# Side-chain replacements in a minibinder for a phage tail assembly chaperone

The target was a phage tail assembly chaperone from the Pseudomonas syringae group.

Target sequence: MKTQKGHWYAHIQTARVVWIFTQADLPEFNENDIEVIDVTSLAPRPQVGWVVIDGVLEPPPDQSVVELAAVERVWRDGQLTATQWLTGRHRDEIDLGDVLTLTADQYVELLTFRKALRDWPQGAQFPYATHRPSPPDWMAAQAL

Starting minibinder: SEEEKEILEKIYQTLLIMQGNPPPTEKRKMRVNGYEITAPGLLEGIYPVYVPYKGKLYKFRVIVYDEDDN

Co-folded model of the target and the binder:
Amino acid sequence: MKTQKGHWYAHIQTARVVWIFTQADLPEFNENDIEVIDVTSLAPRPQVGWVVIDGVLEPPPDQSVVELAAVERVWRDGQLTATQWLTGRHRDEIDLGDVLTLTADQYVELLTFRKALRDWPQGAQFPYATHRPSPPDWMAAQAL
Amino acid sequence: SEEEKEILEKIYQTLLIMQGNPPPTEKRKMRVNGYEITAPGLLEGIYPVYVPYKGKLYKFRVIVYDEDDN
Repeated sequence: MKTQKGHWYAHIQTARVVWIFTQADLPEFNENDIEVIDVTSLAPRPQVGWVVIDGVLEPPPDQSVVELAAVERVWRDGQLTATQWLTGRHRDEIDLGDVLTLTADQYVELLTFRKALRDWPQGAQFPYATHRPSPPDWMAAQAL
Repeated sequence: SEEEKEILEKIYQTLLIMQGNPPPTEKRKMRVNGYEITAPGLLEGIYPVYVPYKGKLYKFRVIVYDEDDN
């Protein structure tokens, strides 16, 4: 099949739009290799990730969850970065024989929180922000 | 090369779309044509993936399997 200039095509696999392409992207294709829908006249224009339900292209039902997951991963990475200095300071204080700023219990709480952060994307409540791991109470009082 | 990296990324994103873009999970290995990457969110299996690239349609046989270090 030869594609037409000015037309938009959706490649369907597993009942989902995996590609949107034009003639410049693919001048021709074998109809036996891929399922293709001409989406030129559809409004709103289908996008990658849309689903085929009863022959009709519709937005995916879980797109808001995917966006939430992206936000939660950024938040989690930021928390790990923001708390790294606390583990470094504790380790340095031990190595130098200095007075420890965190108690042993506080350090365990720090490590437990950081472990919960690493595991957040694998939790049953991910990506809903109300279920984020909570930092220890003392962490908000750290002034630097 | 940059072209190989671009094609591998397209393959990975295609697989995620085929699965419905599930939340990220444990990392698994994706192998295709002697190349291998480790990436999250993939289900084990063997998948035909078609990638339009520079005016041609390329077919890949993509294998996803568990990372050895779990």

All structures and binding outcomes below were predicted by computation, and none was measured.

## Mutant 1: L57R

L57R was predicted to be very harmful to binding. Leu57, on the binder's fourth strand, had rested against the target's Leu26 and Ile34. With arginine there, the complex could not be modelled reliably. A charged group was probably a poor match for this greasy patch, and the starting sequence remained the working design.

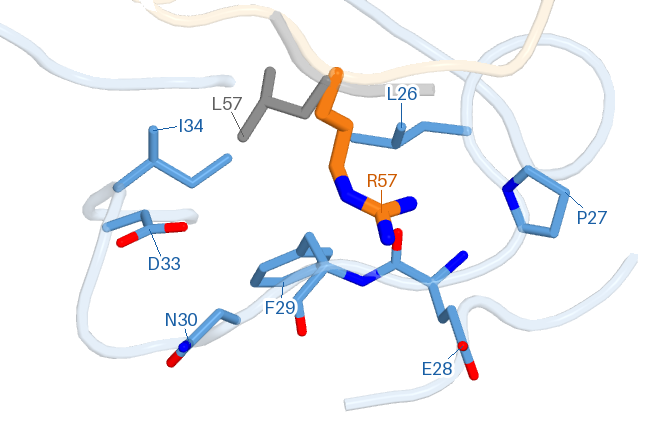
L57R laid onto the earlier pose near target Leu26, Asp33 and Ile34, with the old side chain in gray, the new one in orange and target residues in blue. Each close-up shows one of several predicted models, with close polar atoms joined by dashes; the text goes by what most predictions agree on, which may be fewer bonds.

## Mutant 2: I17K

With I17K, the binder was expected to grip the target far more loosely than the working design did. Ile17, in the binder's first helix, had nestled against target Val18 and Val48, whereas the lysine mutant found no dependable placement. Valine side chains offer nothing to offset a buried charge, which may explain the loss. Ile17 stayed.

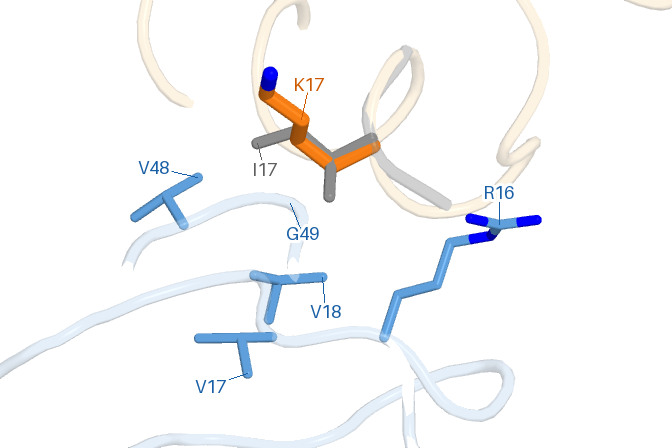
I17K laid onto the earlier pose, beside target Val18 and Val48.

## Mutant 3: Y50F

The Y50F mutant was predicted to bind about as before. Tyr50, on the binder's third strand, had touched target His11, Asp33 and Ile34, and its backbone had hydrogen-bonded to target Trp19. Phenylalanine kept the Asp33 and Ile34 contacts and gave up the rest at no evident cost, suggesting that the tyrosine hydroxyl was dispensable. The replacement was not carried forward.

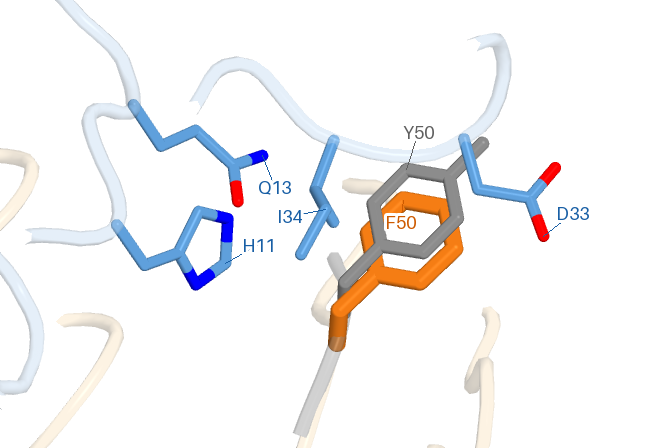
Y50F among target His11, Gln13, Asp33 and Ile34.

## Mutant 4: G20L

The binder with G20L was a weaker predicted hit than the working design. Gly20, in a binder loop, had only grazed target Arg16, and leucine left the docking uncertain. So faint a contact explained little. Glycine may have allowed a backbone turn or a close approach that leucine could not, and it was retained.

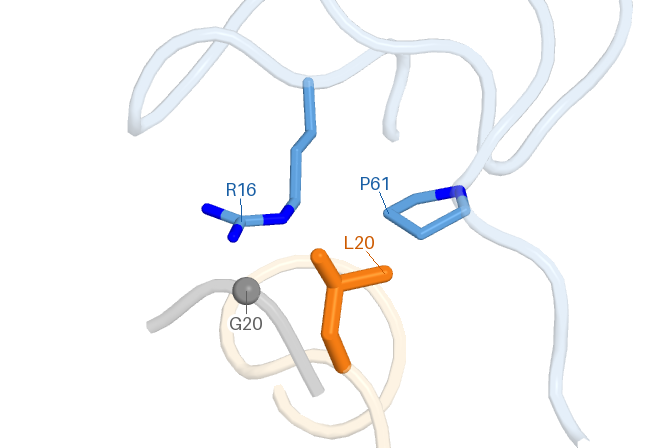
G20L near target Arg16 and Pro61.

## Mutant 5: P48N

For predicted binding, P48N was inconsequential. The backbone of Pro48, on the binder's third strand, had hydrogen-bonded to target Gln13, which asparagine merely brushed. The bond from the backbone of binder Tyr50 to target Trp19 also disappeared. Neither bond therefore seemed essential, and the working design was unchanged.

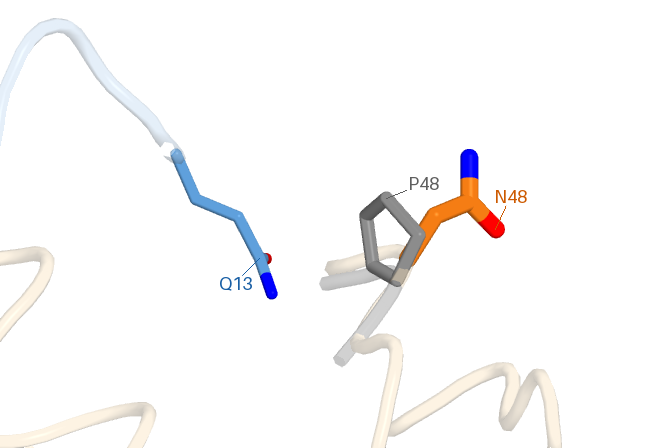
P48N next to target Gln13.

## Mutant 6: I46T

Once I46T was made, the modelled grip was about as tight as that of the working design. Neither isoleucine nor threonine at this position on the binder's third strand made lasting contact with the target. A smaller, more polar side chain presumably mattered little away from the interface. Ile46 was left in place.

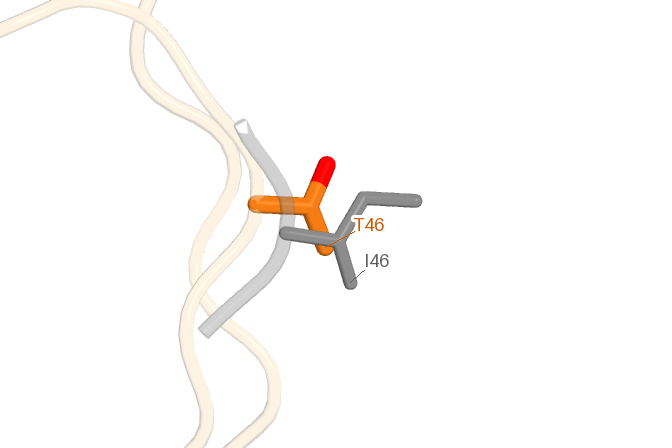
I46T, with no target residue close enough to be drawn.

## Mutant 7: Y50L

With Y50L, the binder was expected to bind much as it had before. Leucine kept tyrosine's contact with target His11 but lost Asp33 and Ile34. Its backbone bonded to target Gln13 instead of Trp19, while binder Pro48 let go of Gln13. Position 50 apparently tolerated a hydrophobic side chain without an aromatic ring, but the working design kept tyrosine.

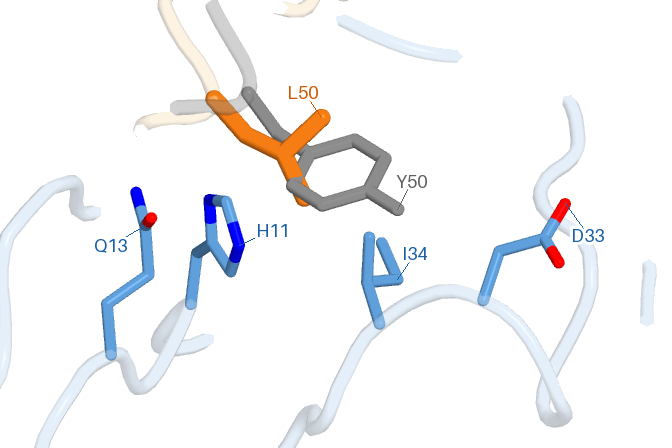
Y50L with target His11, Gln13, Asp33 and Ile34 around it.

## Mutant 8: L57M

The binder with L57M came out as a stronger predicted hit. Where leucine had met target Leu26 and Ile34, methionine lay against His11, Trp19 and Ile34, and the binder shifted on the target. Binder Tyr50 now touched target Gln13 and bonded to it through its backbone, while the Pro48 bond to Gln13 and the Tyr50 bond to Trp19 were lost.

Methionine is flexible and nonpolar, and its sulfur sits well against aromatic rings. It plausibly offered reach without arginine's charge, although the new seating may also have contributed. This mutant became the working design.

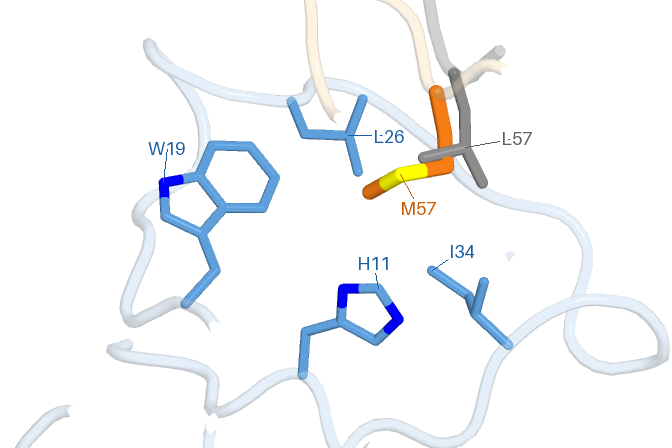
L57M with target His11, Trp19, Leu26 and Ile34, the old binder laid onto the new pose.

## Mutant 9: P52M

P52M was harmful to predicted binding. Pro52, on the binder's third strand, had leaned on target Trp19. Methionine did so too, but the binder moved. Since the partner was the same, the contacts alone did not explain the decline. Proline's compact, rigid ring may have held the strand better against the tryptophan, and it was kept.

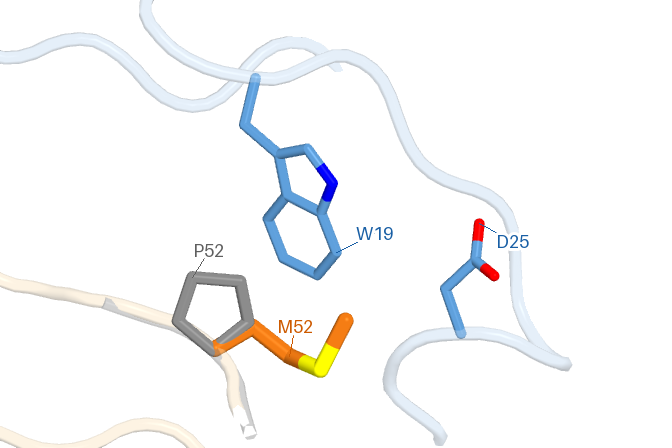
P52M near target Trp19 and Asp25, the old binder laid onto the new pose.

## Mutant 10: E26I

Once E26I was made, the binder was predicted to hold the target more tightly than the working design did. Glu26, in a binder loop, had had no consistent partner, whereas isoleucine reached target Val74. Exchanging a charged side chain for a branched hydrocarbon probably let the loop settle against this nonpolar spot. E26I joined L57M in the working design.

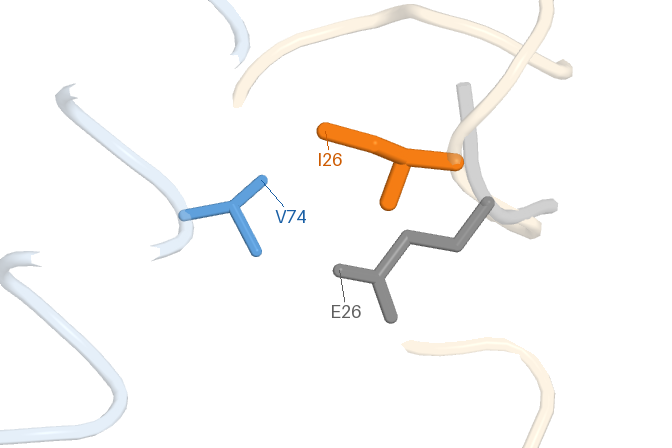
E26I beside target Val74, the old binder laid onto the new pose.

## Mutant 11: M57Y

The M57Y mutant bound more loosely in the prediction. Tyrosine preserved methionine's contacts with target His11, Trp19 and Ile34, added Leu26 and formed a hydrogen bond to His11. These extra contacts did not account for the result. Together with the leucine and arginine versions, it suggested that the site preferred a pliable nonpolar chain to a bulky ring or a charge. Met57 stayed.

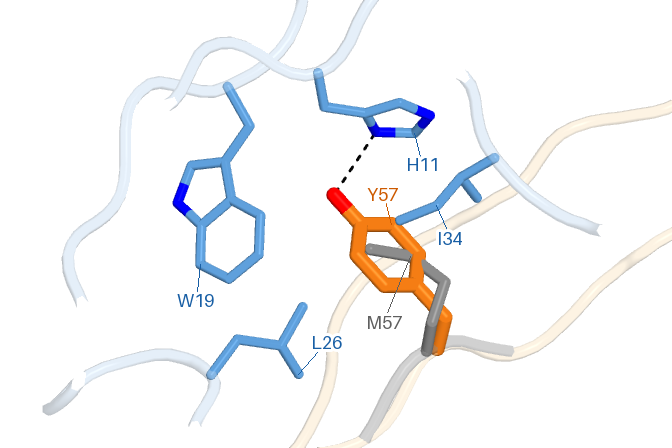
M57Y among target His11, Trp19, Leu26 and Ile34.

## Mutant 12: M18Q

The binder with M18Q was a far weaker predicted hit than the working design. Met18, in the binder's first helix, had lain across target Gln13 and Thr14, with its backbone hydrogen-bonded to Thr14 and Arg16. Glutamine still touched Gln13 and Thr14 and bonded to both through its side chain, but the backbone bonds were gone.

Burying an amide means stripping away its water, and the new bonds may not have repaid that cost or made up for the old ones. Methionine was retained.

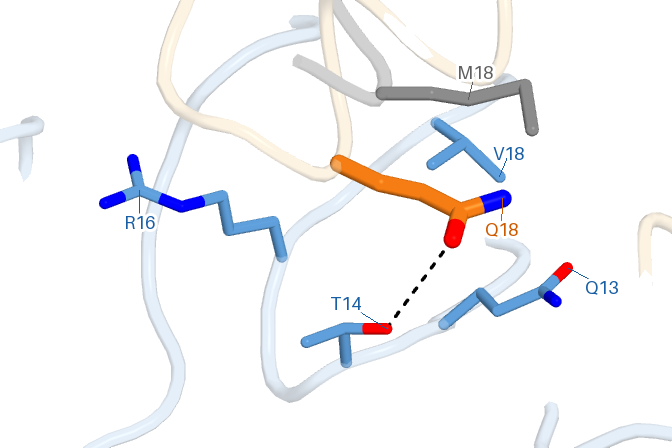
M18Q near target Gln13, Thr14, Arg16 and Val18.

## Mutant 13: T14F

T14F made no real difference to computed binding. Thr14, in the binder's first helix, had touched target Val18, and phenylalanine extended that contact to Trp19. Meanwhile, the backbone of binder Met18 lost its bond to the target's own Thr14. The gain and the loss may have cancelled, and the replacement was set aside.

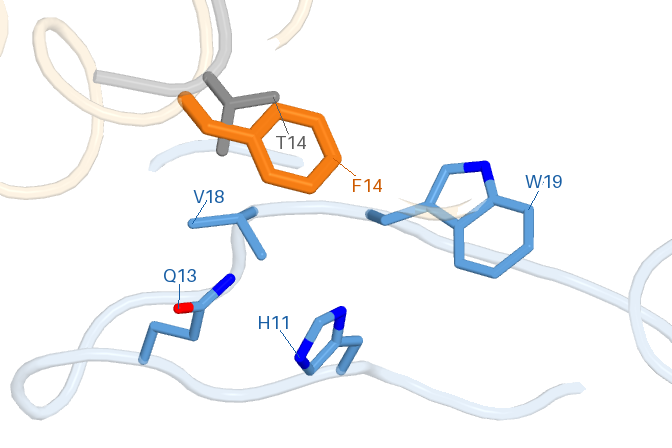
T14F near target Val18 and Trp19.

## Mutant 14: M18N+P52W

With M18N+P52W, the binder was expected to grip far more loosely than the working design did. No trustworthy complex emerged to replace the one in which Met18 met target Gln13, Thr14 and Arg16, and Pro52 met target Trp19. Asparagine was short and polar, and tryptophan was much bulkier than proline. Both positions had already proved sensitive, so the blame could not be assigned to either replacement. Both were dropped.

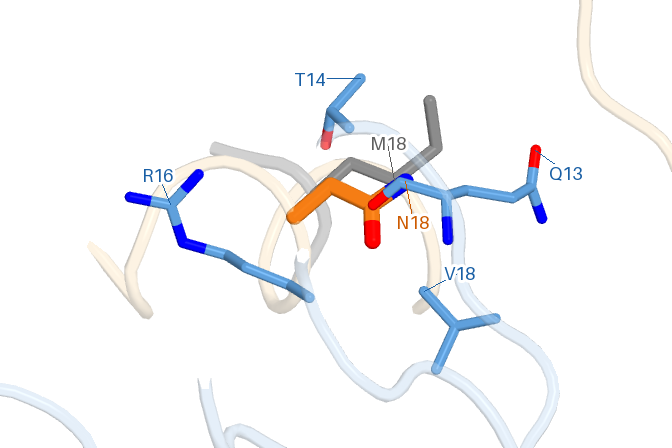
M18N laid onto the earlier pose, near target Gln13, Thr14, Arg16 and Val18.

## Mutant 15: Y50F+G55R

The Y50F+G55R mutant was predicted to bind more tightly. Phe50 kept tyrosine's backbone bond to target Gln13 and its contacts with Asp33 and Ile34, and it also pressed against Gln13. Gly55, in a binder loop, had only skimmed target Asp25, Leu26 and Pro27. Arg55 lay along Pro27 and hydrogen-bonded to the backbone of target Ala24.

Arginine suited this spot chemically, with a long stem to cover the proline and a tip able to donate to a carbonyl. Y50F alone had been neutral, but in an earlier design, and G55R was never tested alone, so the gain belonged to the pair. Both entered the working design.

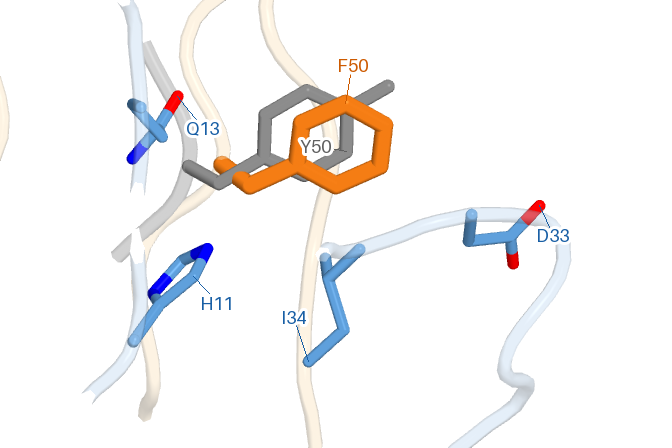
Y50F beside target His11, Gln13, Asp33 and Ile34.

## Mutant 16: I17Y

The binder with I17Y was a weaker hit in the model. Tyrosine touched target Val18 and Val48 just as isoleucine had, so no lost partner explained the result. A broad ring with a polar tip probably fitted between the valines less neatly than a compact aliphatic chain. Ile17 was kept.

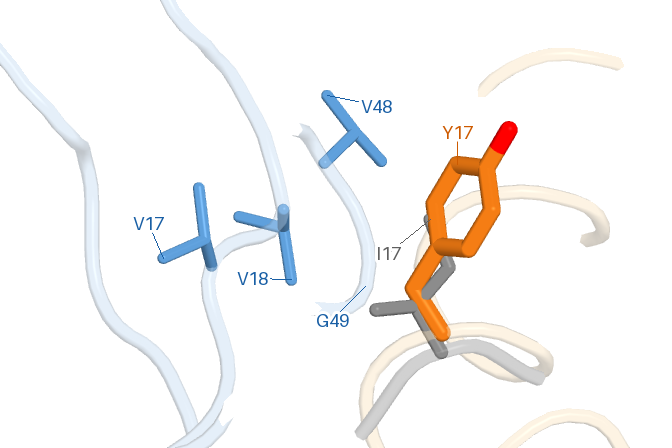
I17Y next to target Val18 and Val48.

## Mutant 17: I17S+K56E

For binding to the target, I17S+K56E was predicted to be very harmful. Serine kept isoleucine's contact with target Val18 but fell short of Val48, and binder Phe50 no longer pressed against target Gln13. On the binder's fourth strand, lysine and glutamate at position 56 both only grazed target Leu26. Lost hydrophobic contact at position 17 would fit the lysine and tyrosine results, but the charge reversal at 56 could also have contributed. Neither replacement was kept.

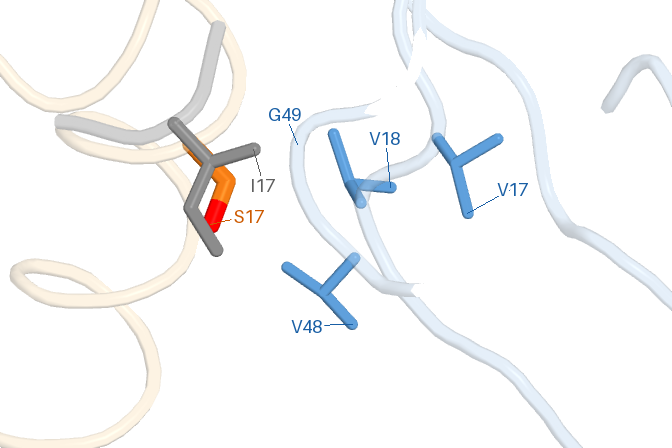
I17S near target Val18 and Val48.

## The final design and what the target favored

The best design was mutant 15, which carried E26I+Y50F+G55R+L57M. It was predicted to bind far better than the starting minibinder, and its interface was modelled with confidence.

Final sequence: SEEEKEILEKIYQTLLIMQGNPPPTIKRKMRVNGYEITAPGLLEGIYPVFVPYKRKMYKFRVIVYDEDDN

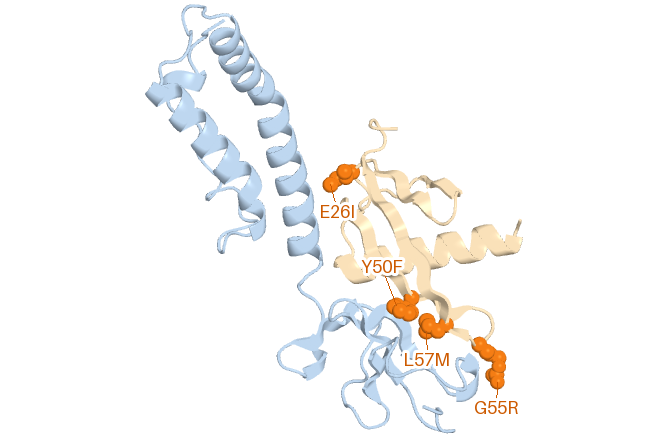
The whole final complex, with the target in pale blue, the binder in pale orange and the side chains that differ from the start as orange spheres.

In the binder's first helix, the predictions favored a compact aliphatic Ile17 against target Val18 and Val48, and a nonpolar Met18 across target Gln13 and Thr14. Binder position 14, also on Val18, accepted threonine or phenylalanine. On the strands, they favored a rigid Pro52 against target Trp19 and a flexible Met57 among target His11, Trp19 and Ile34. Position 50 tolerated tyrosine, phenylalanine or leucine, and its final phenylalanine met target Gln13, Asp33 and Ile34.

In the binder's loops, the predictions favored Gly20 over leucine and, alongside Phe50, an Arg55 reaching target Ala24 and Pro27. They also preferred isoleucine to glutamate at binder position 26, although its contact with target Val74 was not evident in the final complex. There, nearby binder Pro23 lay against the target's helical Val66, Glu67 and Ala70.

The predictions argued against charge or an aromatic ring at binder positions 17 and 57, a polar amide at 18, and larger side chains at 20 and 52. Overall, they favored well-fitted nonpolar side chains at the central contacts, where added bulk or new side-chain hydrogen bonds were no guarantee of tighter predicted binding.